Q: What is the target?

A: An ArsR-type helix-turn-helix domain protein from an unclassified Candidatus Omnitrophota bacterium. The site combines helical surface and loops, mixing charged and hydrophobic side chains.

Q: The target's sequence is: MITEKTLDNILNSKSKIAIIRLFVSKTVDFKATGREVAKLTCFSAPAAHAALKELFNQGILKLDNIGKQHIYSLDNDNRITRKILKPMFKEEVSLKSELKDG

The starting binder, a nanobody numbered sequentially along its chain, is: QVQLVESGGGLVRPGGSLRLSCAASGSITIPDLMGWYRQAPGKQRELVARIALYGNTNYADSVKGRFTISRDNAKNAVYLQMNSLKPEDTAVYYCNAYELGDGVSEYWGQGTQVTVSS

Computed backbone of the complex, before any changes:
């Protein structure tokens, strides 16, 4: 259920925004562990884990447990992700028009 | 074929400064992570600094406050400003690019020598 405060609760920290941007910038099948996310975003392991847990609880990320590994992926079927987050970060990239992706 | 090319190394006196540059050539997307590693004779290669695609950074404790990493995504380049250099900073400095997609893609430069000596 989307409420008026949904974005306030999703986009409420630098670490969460960085993690969303990371996953949205990748292909739909991109997967990463918490350790990989911390490395790729240069946040501390505790900060990355806290943000990942929140994003999973909020339905933005999916969590797949393979053995002892916690593997995160973007929930591409989530309506907030499809209709708000992906377009928003796509426009952020477009506004930086100097970035050329091959 | 992706190649990382470093420049800016050299000989400086203690307390001096150098700026290292590294640019990617070939067919490379903008990497998730770019950084600098160094290796002194007889030692293991160690992380010096790395910078995420959108600007967040990590530094080795030994260089924090003295070195500054930056990147220019339009040029697919990474830079290391090294101030207040010490003899213990003497090493070969390697540019690194890292990308996680379906698997890991990691690229290394050939290295540039930095020597800090009287």
């Amino acid at each position: 259920m989307i409420t008026e405060k949904t974005l306030d609760n999703i986009l409420n920290s630098k670490s969460k925004i960085a993690i969303i941007r990371l996953f949205v910038s990748k292909t739909v099948d991109f997967k990463a562990t918490g350790r990989e996310v911390a490395k790729l975003t240069c946040f501390s392991a505790p900060a990355a884990h806290a943000a990942l847990k929140e994003l999973f609880n909020q339905g933005i990320l999916k969590l797949d447990n393979i053995g002892k590994q916690h593997i995160y992926s973007l929930d591409n079927d989530n309506r907030i992700t499809r209709k708000i987050l992906k377009p928003m970060f796509k426009e952020e990239v477009s506004l930086k028009s100097e970035l050329k992706d091959g | 074929q992706v190649q990382l090319v470093e420049s800016g190394g050299g000989l400086v006196r203690p307390g001096g400064s150098l700026r290292l540059s590294c640019a990617a050539s070939g067919s490379i997307t903008i990497p998730d992570l770019m950084g600098w590693y160094r290796q002194a004779p007889g030692k293991q290669r160690e992380l010096v600094a790395r910078i995420a695609l959108y600007g967040n950074t990590n530094y080795a404790d030994s260089v924090k406050g003295r070195f500054t990493i930056s990147r220019d995504n339009a040029k697919n380049a990474v830079y290391l400003q090294m101030n207040s250099l010490k003899p213990e900073d003497t090493a070969v400095y390697y540019c690194n690019a890292y990308e996680l997609g379906d698997g890991v893609s990691e690229y290394w430069g050939q290295g540039t020598q930095v020597t800090v000596s009287s």

How are mutants judged?

A: Each is compared with the template, the best design so far. All structures and effects come from computation, not experiment.

Q: Is T29N/N56L/Y98W predicted to be enhancing, neutral or detrimental?

A: Strongly detrimental, with no reliable pose. T29 in CDR1 has no steady contact, but N56 in CDR2 hydrogen-bonds to the backbone of target T41 and C42, and Y98 in CDR3 lies against target K39 and L40. Leucine cannot make those bonds and tryptophan is bulkier, though neither can be singled out.

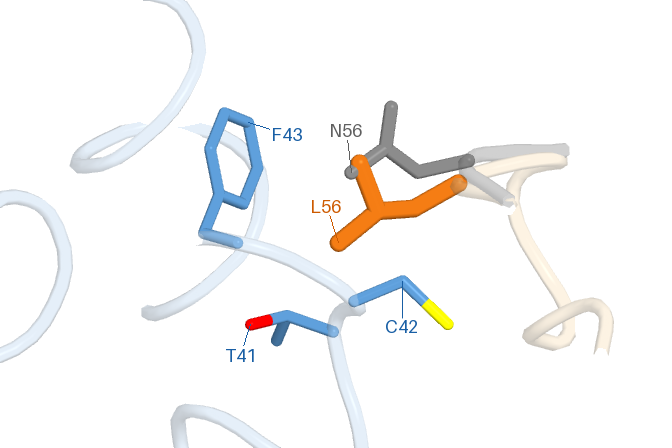
N56L overlaid on the template's pose near target T41, C42 and F43, with the old side chain gray, the new one orange and the target blue. Each close-up shows one of several predicted models, with close polar atoms joined by dashes; the description keeps to bonds found in a majority of the models.

Q: Is A52G predicted to be the better binder?

A: No, far worse. A52 in CDR2 rests on target T41 and C42, and the mutant has no dependable placement. Glycine removes a methyl group and loosens the backbone, which may matter in this template.

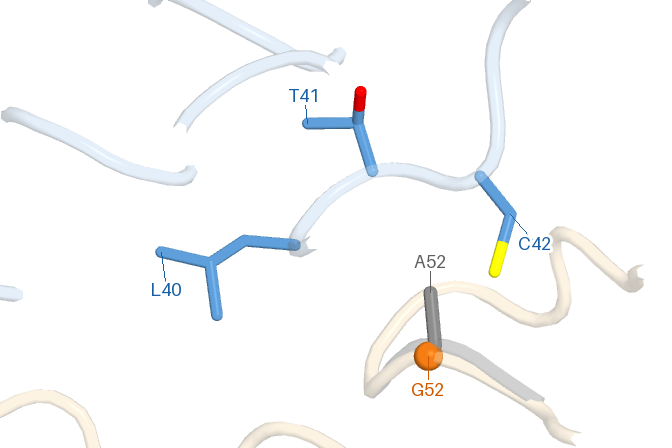
A52G overlaid on the template's pose near target L40, T41 and C42.

Q: Is predicted binding preserved in L100I?

A: No, it is greatly reduced. L100 in CDR3 nestles against target F30, E36 and L40, while its backbone hydrogen-bonds to target K26. Isoleucine is equally hydrophobic but branches nearer the backbone, so shape may explain why no firm pose emerges.

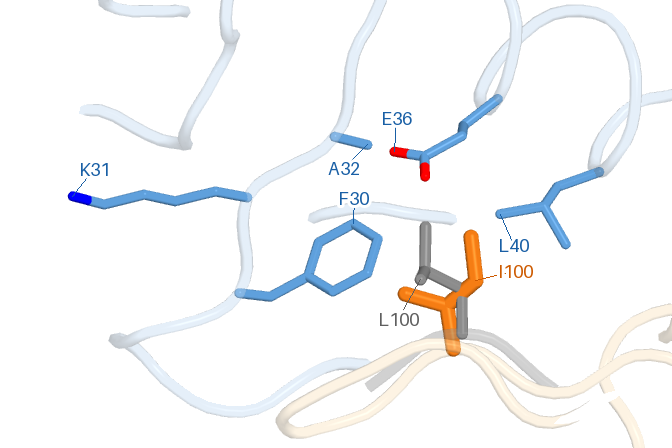
L100I beside target F30, E36 and L40.

Q: Does Y98K leave modelled binding better or worse?

A: Much worse, with the pose uncertain. Lysine replaces the ring covering target K39 and L40, probably sacrificing packing while bringing like charges together.

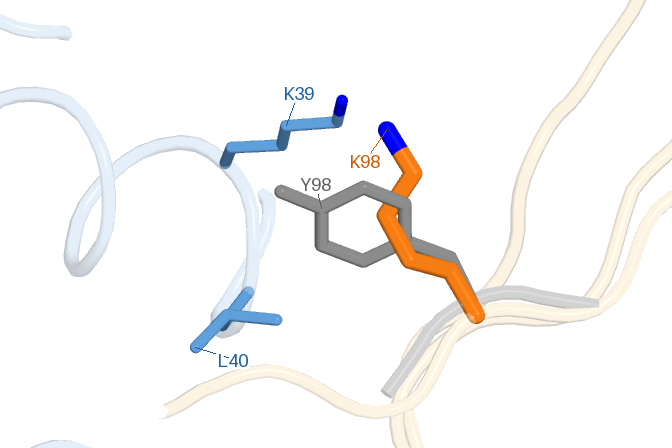
Y98K overlaid on the template's pose near target K39 and L40.

Q: What's the predicted verdict on L100P?

A: Unfavorable: far weaker binding and no settled pose. Proline lacks a backbone NH and constrains the loop, which could disturb both the bond to target K26 and the packing on F30 and L40.

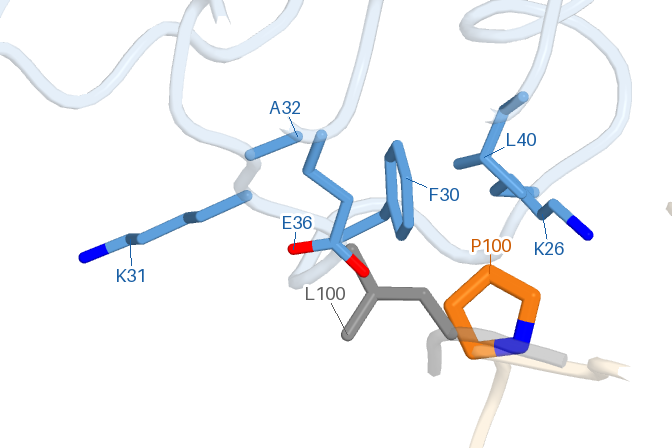
L100P beside target K26, F30 and L40.

Q: Claim: N56I and the template are predicted to bind about equally. True or false?

A: False; the mutant fares far worse and cannot be placed reliably. Isoleucine offers no polar group to the backbone of target T41 and C42, and its branched shape may suit this loop poorly.

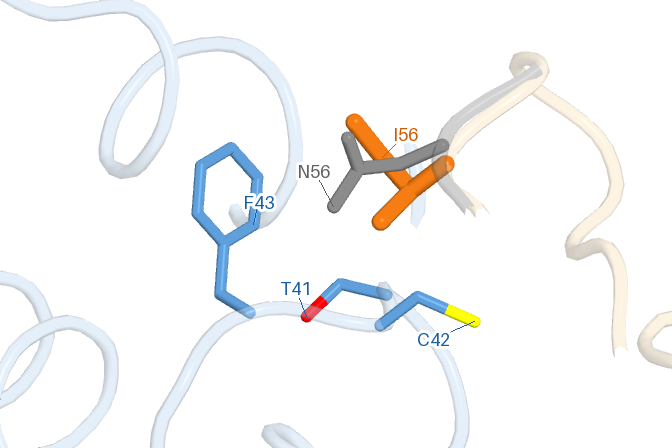
N56I overlaid on the template's pose near target T41, C42 and F43.

Q: How would you classify the computed effect of Y54D/N56G/Y98F?

A: Strongly detrimental, with no trustworthy pose. The binder gives up the CDR2 ring that leans on target R21, the asparagine that bonds to T41 and C42, and Y98's hydroxyl. Their separate effects are unknown.

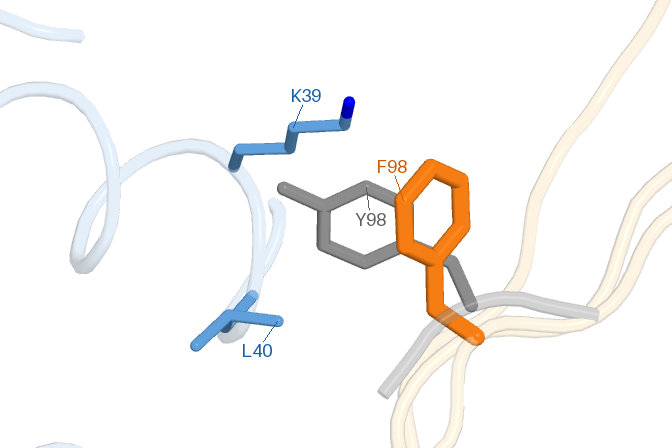
Y98F overlaid on the template's pose near target K39 and L40.

Q: Is L33A expected to bind better?

A: No, worse, though the drop is smaller than the preceding ones. L33 in CDR1 lies along target K39. The pose becomes uncertain, plausibly because alanine is too short to cover lysine's hydrocarbon stem.

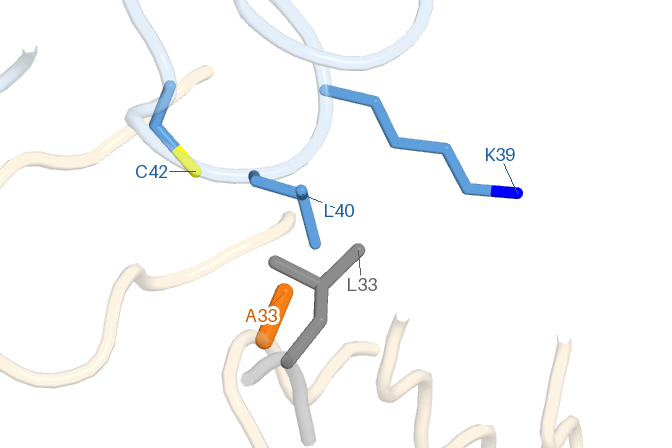
L33A beside target K39, L40 and C42.

Q: Does G101A preserve predicted binding?

A: Yes, essentially. Either residue at this CDR3 position only grazes target F30, so the methyl seems to add little. The template keeps glycine.

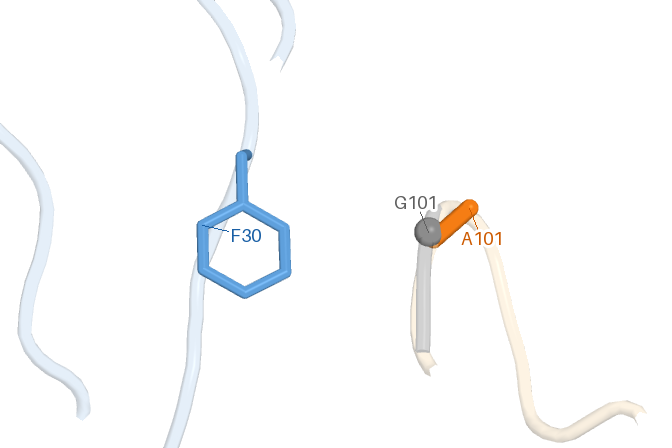
G101A beside target F30.

Q: Tell me whether D32E/L33R/N56S models better or worse.

A: Far worse, without a convincing pose. D32 in CDR1 forms a salt bridge with target K26 and touches L40. Glutamate may overreach, arginine puts positive charge near target K39, and serine may fall short of the T41 backbone. Any could contribute.

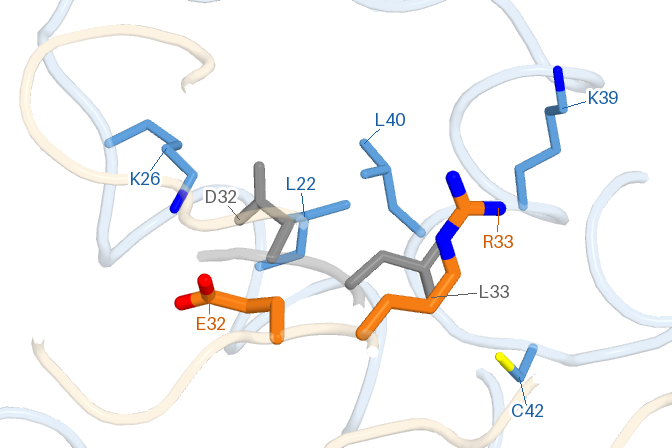
D32E and L33R beside target K26, K39 and L40.

Q: What's the computed verdict on Y54W?

A: Favorable: stronger binding. Tryptophan keeps tyrosine's contact with target R21 and also reaches K96, while binder L33 gains contact with target L40. The broader ring probably covers these long, basic side chains better. This mutant becomes the template.

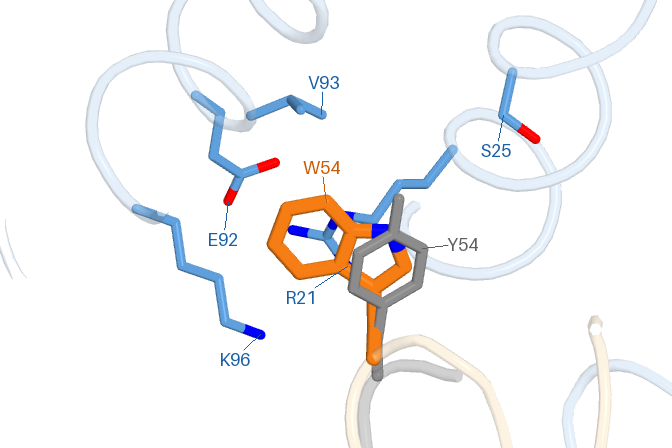
Y54W beside target R21, E92, V93 and K96.

Q: Claim: N56F/E99D/L100V matches the template's predicted binding. True or false?

A: False; it is far weaker, with no reliable placement. N56 here bonds to the backbone of target T41 and rests on F43, while binder E99 only brushes target K26. Valine at 100 is a suspect, since it branches like isoleucine, but the mutations are not separated.

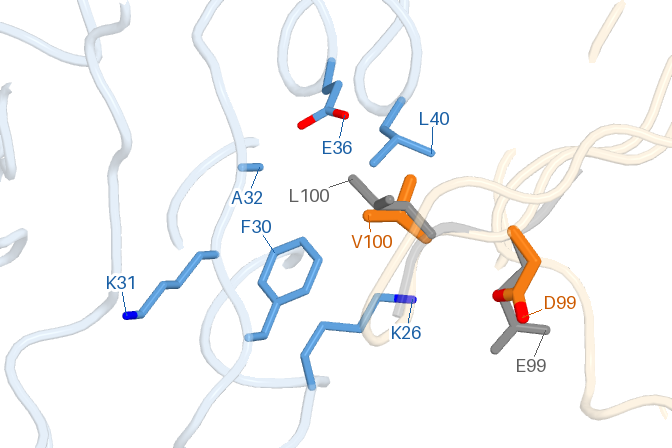
L100V and E99D beside target K26, F30, E36 and L40.

Q: Is I30P/A52G/E99Q enhancing, neutral or detrimental in the model?

A: Enhancing, and all three mutations enter the template. The contacts don't explain the gain. Binder position 30 has no steady contact either way, and Q99 still only brushes target K26. G52 trades alanine's packing on target T41 for a faint touch on C42, and binder N56 loses target F43. Since A52G alone did badly earlier, its effect apparently depends on the surrounding sequence.

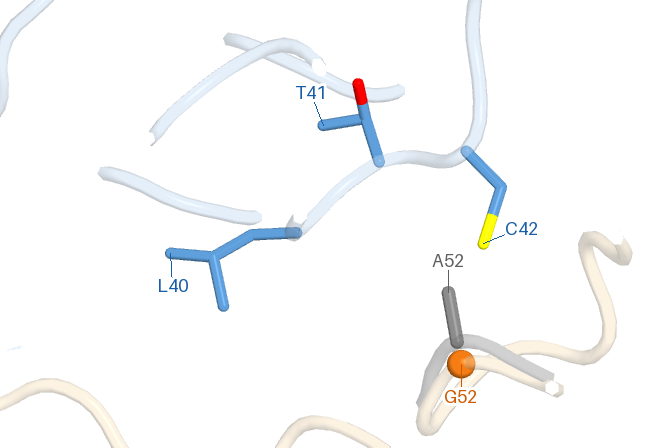
A52G beside target L40, T41 and C42.

Q: Is L33T/G52Q/L100N predicted to be the better binder?

A: No, much worse, and its pose is unresolved. Polar residues replace the leucines that cover target K39, L40 and F30, while glutamine adds bulk near C42. Lost packing and crowding are both plausible.

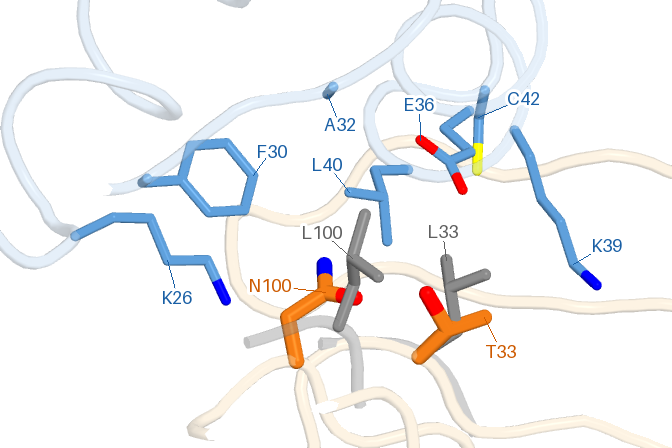
L100N and L33T overlaid on the template's pose near target F30, K39 and L40.

Q: Is modelled binding preserved in L33F/Y98D/L100F?

A: No, it falls sharply, leaving no firm pose. All three binder positions meet target L40. Rigid rings may not fit where the leucines sit, and aspartate cannot supply tyrosine's broad face.

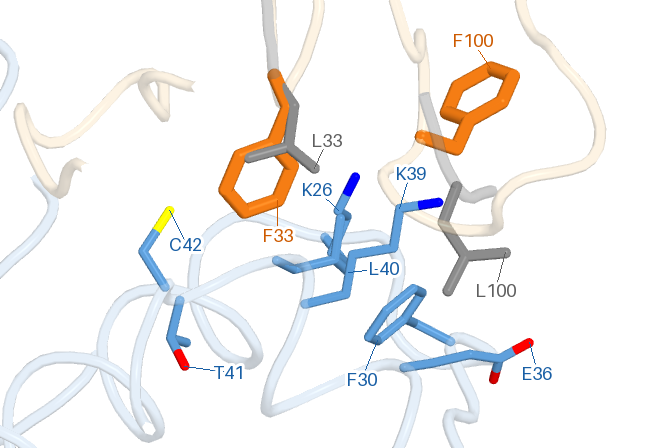
L100F and L33F overlaid on the template's pose near target F30, K39 and L40.

Q: Does N56H/N58E/L100R leave predicted binding better or worse?

A: Better, so it becomes the template. R100 retains the backbone bond to target K26 and the packing on F30 and L40, adding a salt bridge with E36 and a hydrogen bond to K31's backbone. Its slender stem seems to stand in for leucine while its tip finds polar partners.

In CDR2, H56 gives up the bond to target T41 but lies against C42 and F43, and E58 loses asparagine's bond to C42's backbone. Those bonds are thus dispensable in this combination. Arginine is a tempting explanation for the gain, but no mutant isolates it.

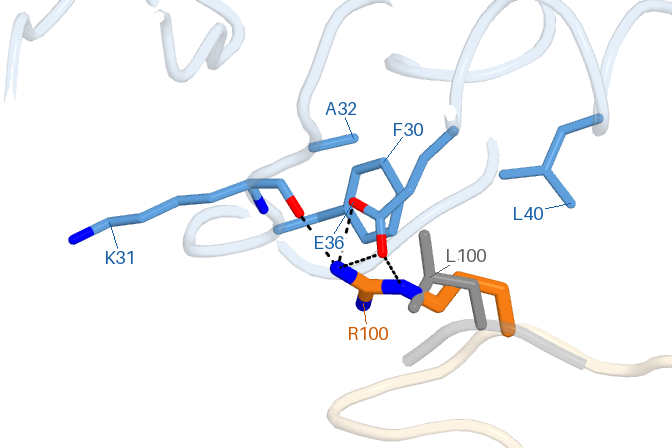
L100R beside target F30, K31, E36 and L40.

Q: What's the predicted verdict on D32E/W54F/Y98H?

A: Unfavorable: much weaker binding, with no dependable pose. W54 by now spans target R21, E92, V93 and K96. Smaller rings at 54 and 98 may cover less surface, and glutamate may misalign the salt bridge to target K26.

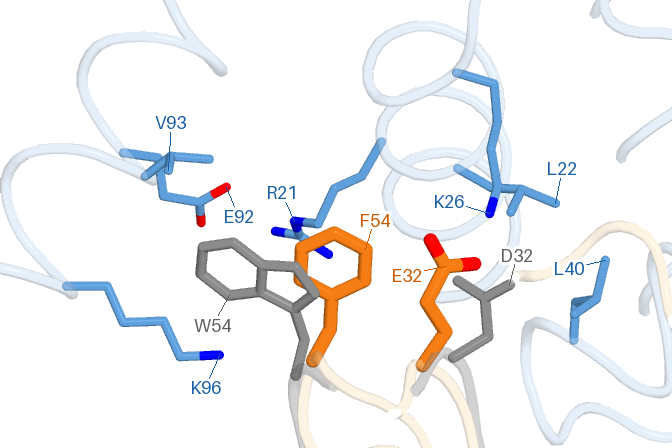
W54F and D32E overlaid on the template's pose near target R21, K26, V93 and K96.

Q: Which design is best overall?

A: The one carrying I30P/A52G/Y54W/N56H/N58E/E99Q/L100R. It is predicted to bind far better than the start, though its modelled interface is only moderately certain.

Its sequence is: QVQLVESGGGLVRPGGSLRLSCAASGSITPPDLMGWYRQAPGKQRELVARIGLWGHTEYADSVKGRFTISRDNAKNAVYLQMNSLKPEDTAVYYCNAYQRGDGVSEYWGQGTQVTVSS

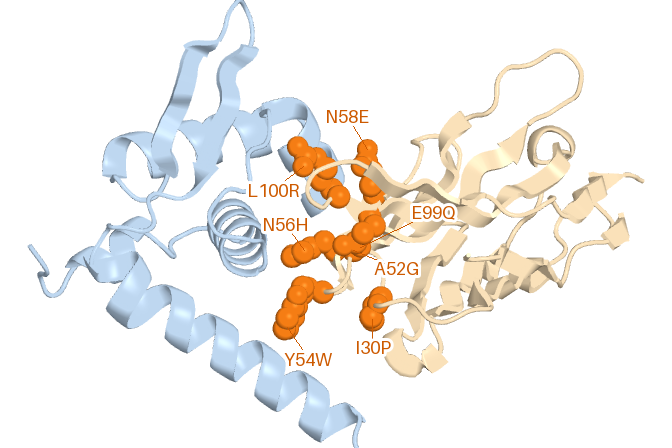
The final complex, with the target pale blue, the binder pale orange and side chains that differ from the start as orange spheres.

Q: What does this target want from a binder?

A: The predictions favor covering target K39 and L40 with leucine at binder position 33 and tyrosine at 98, and pairing target K26 with aspartate at 32. Position 54 benefits from tryptophan's broad ring against target R21 and K96. The best design also has arginine at 100, lying on target F30 and L40 while reaching E36, and histidine at 56 against target C42 and F43.

They disfavor alanine at 33, isoleucine at 56, lysine at 98, and isoleucine or proline at 100. Glycine at 52 calls for caution, since it is costly alone in the starting design yet present in the best.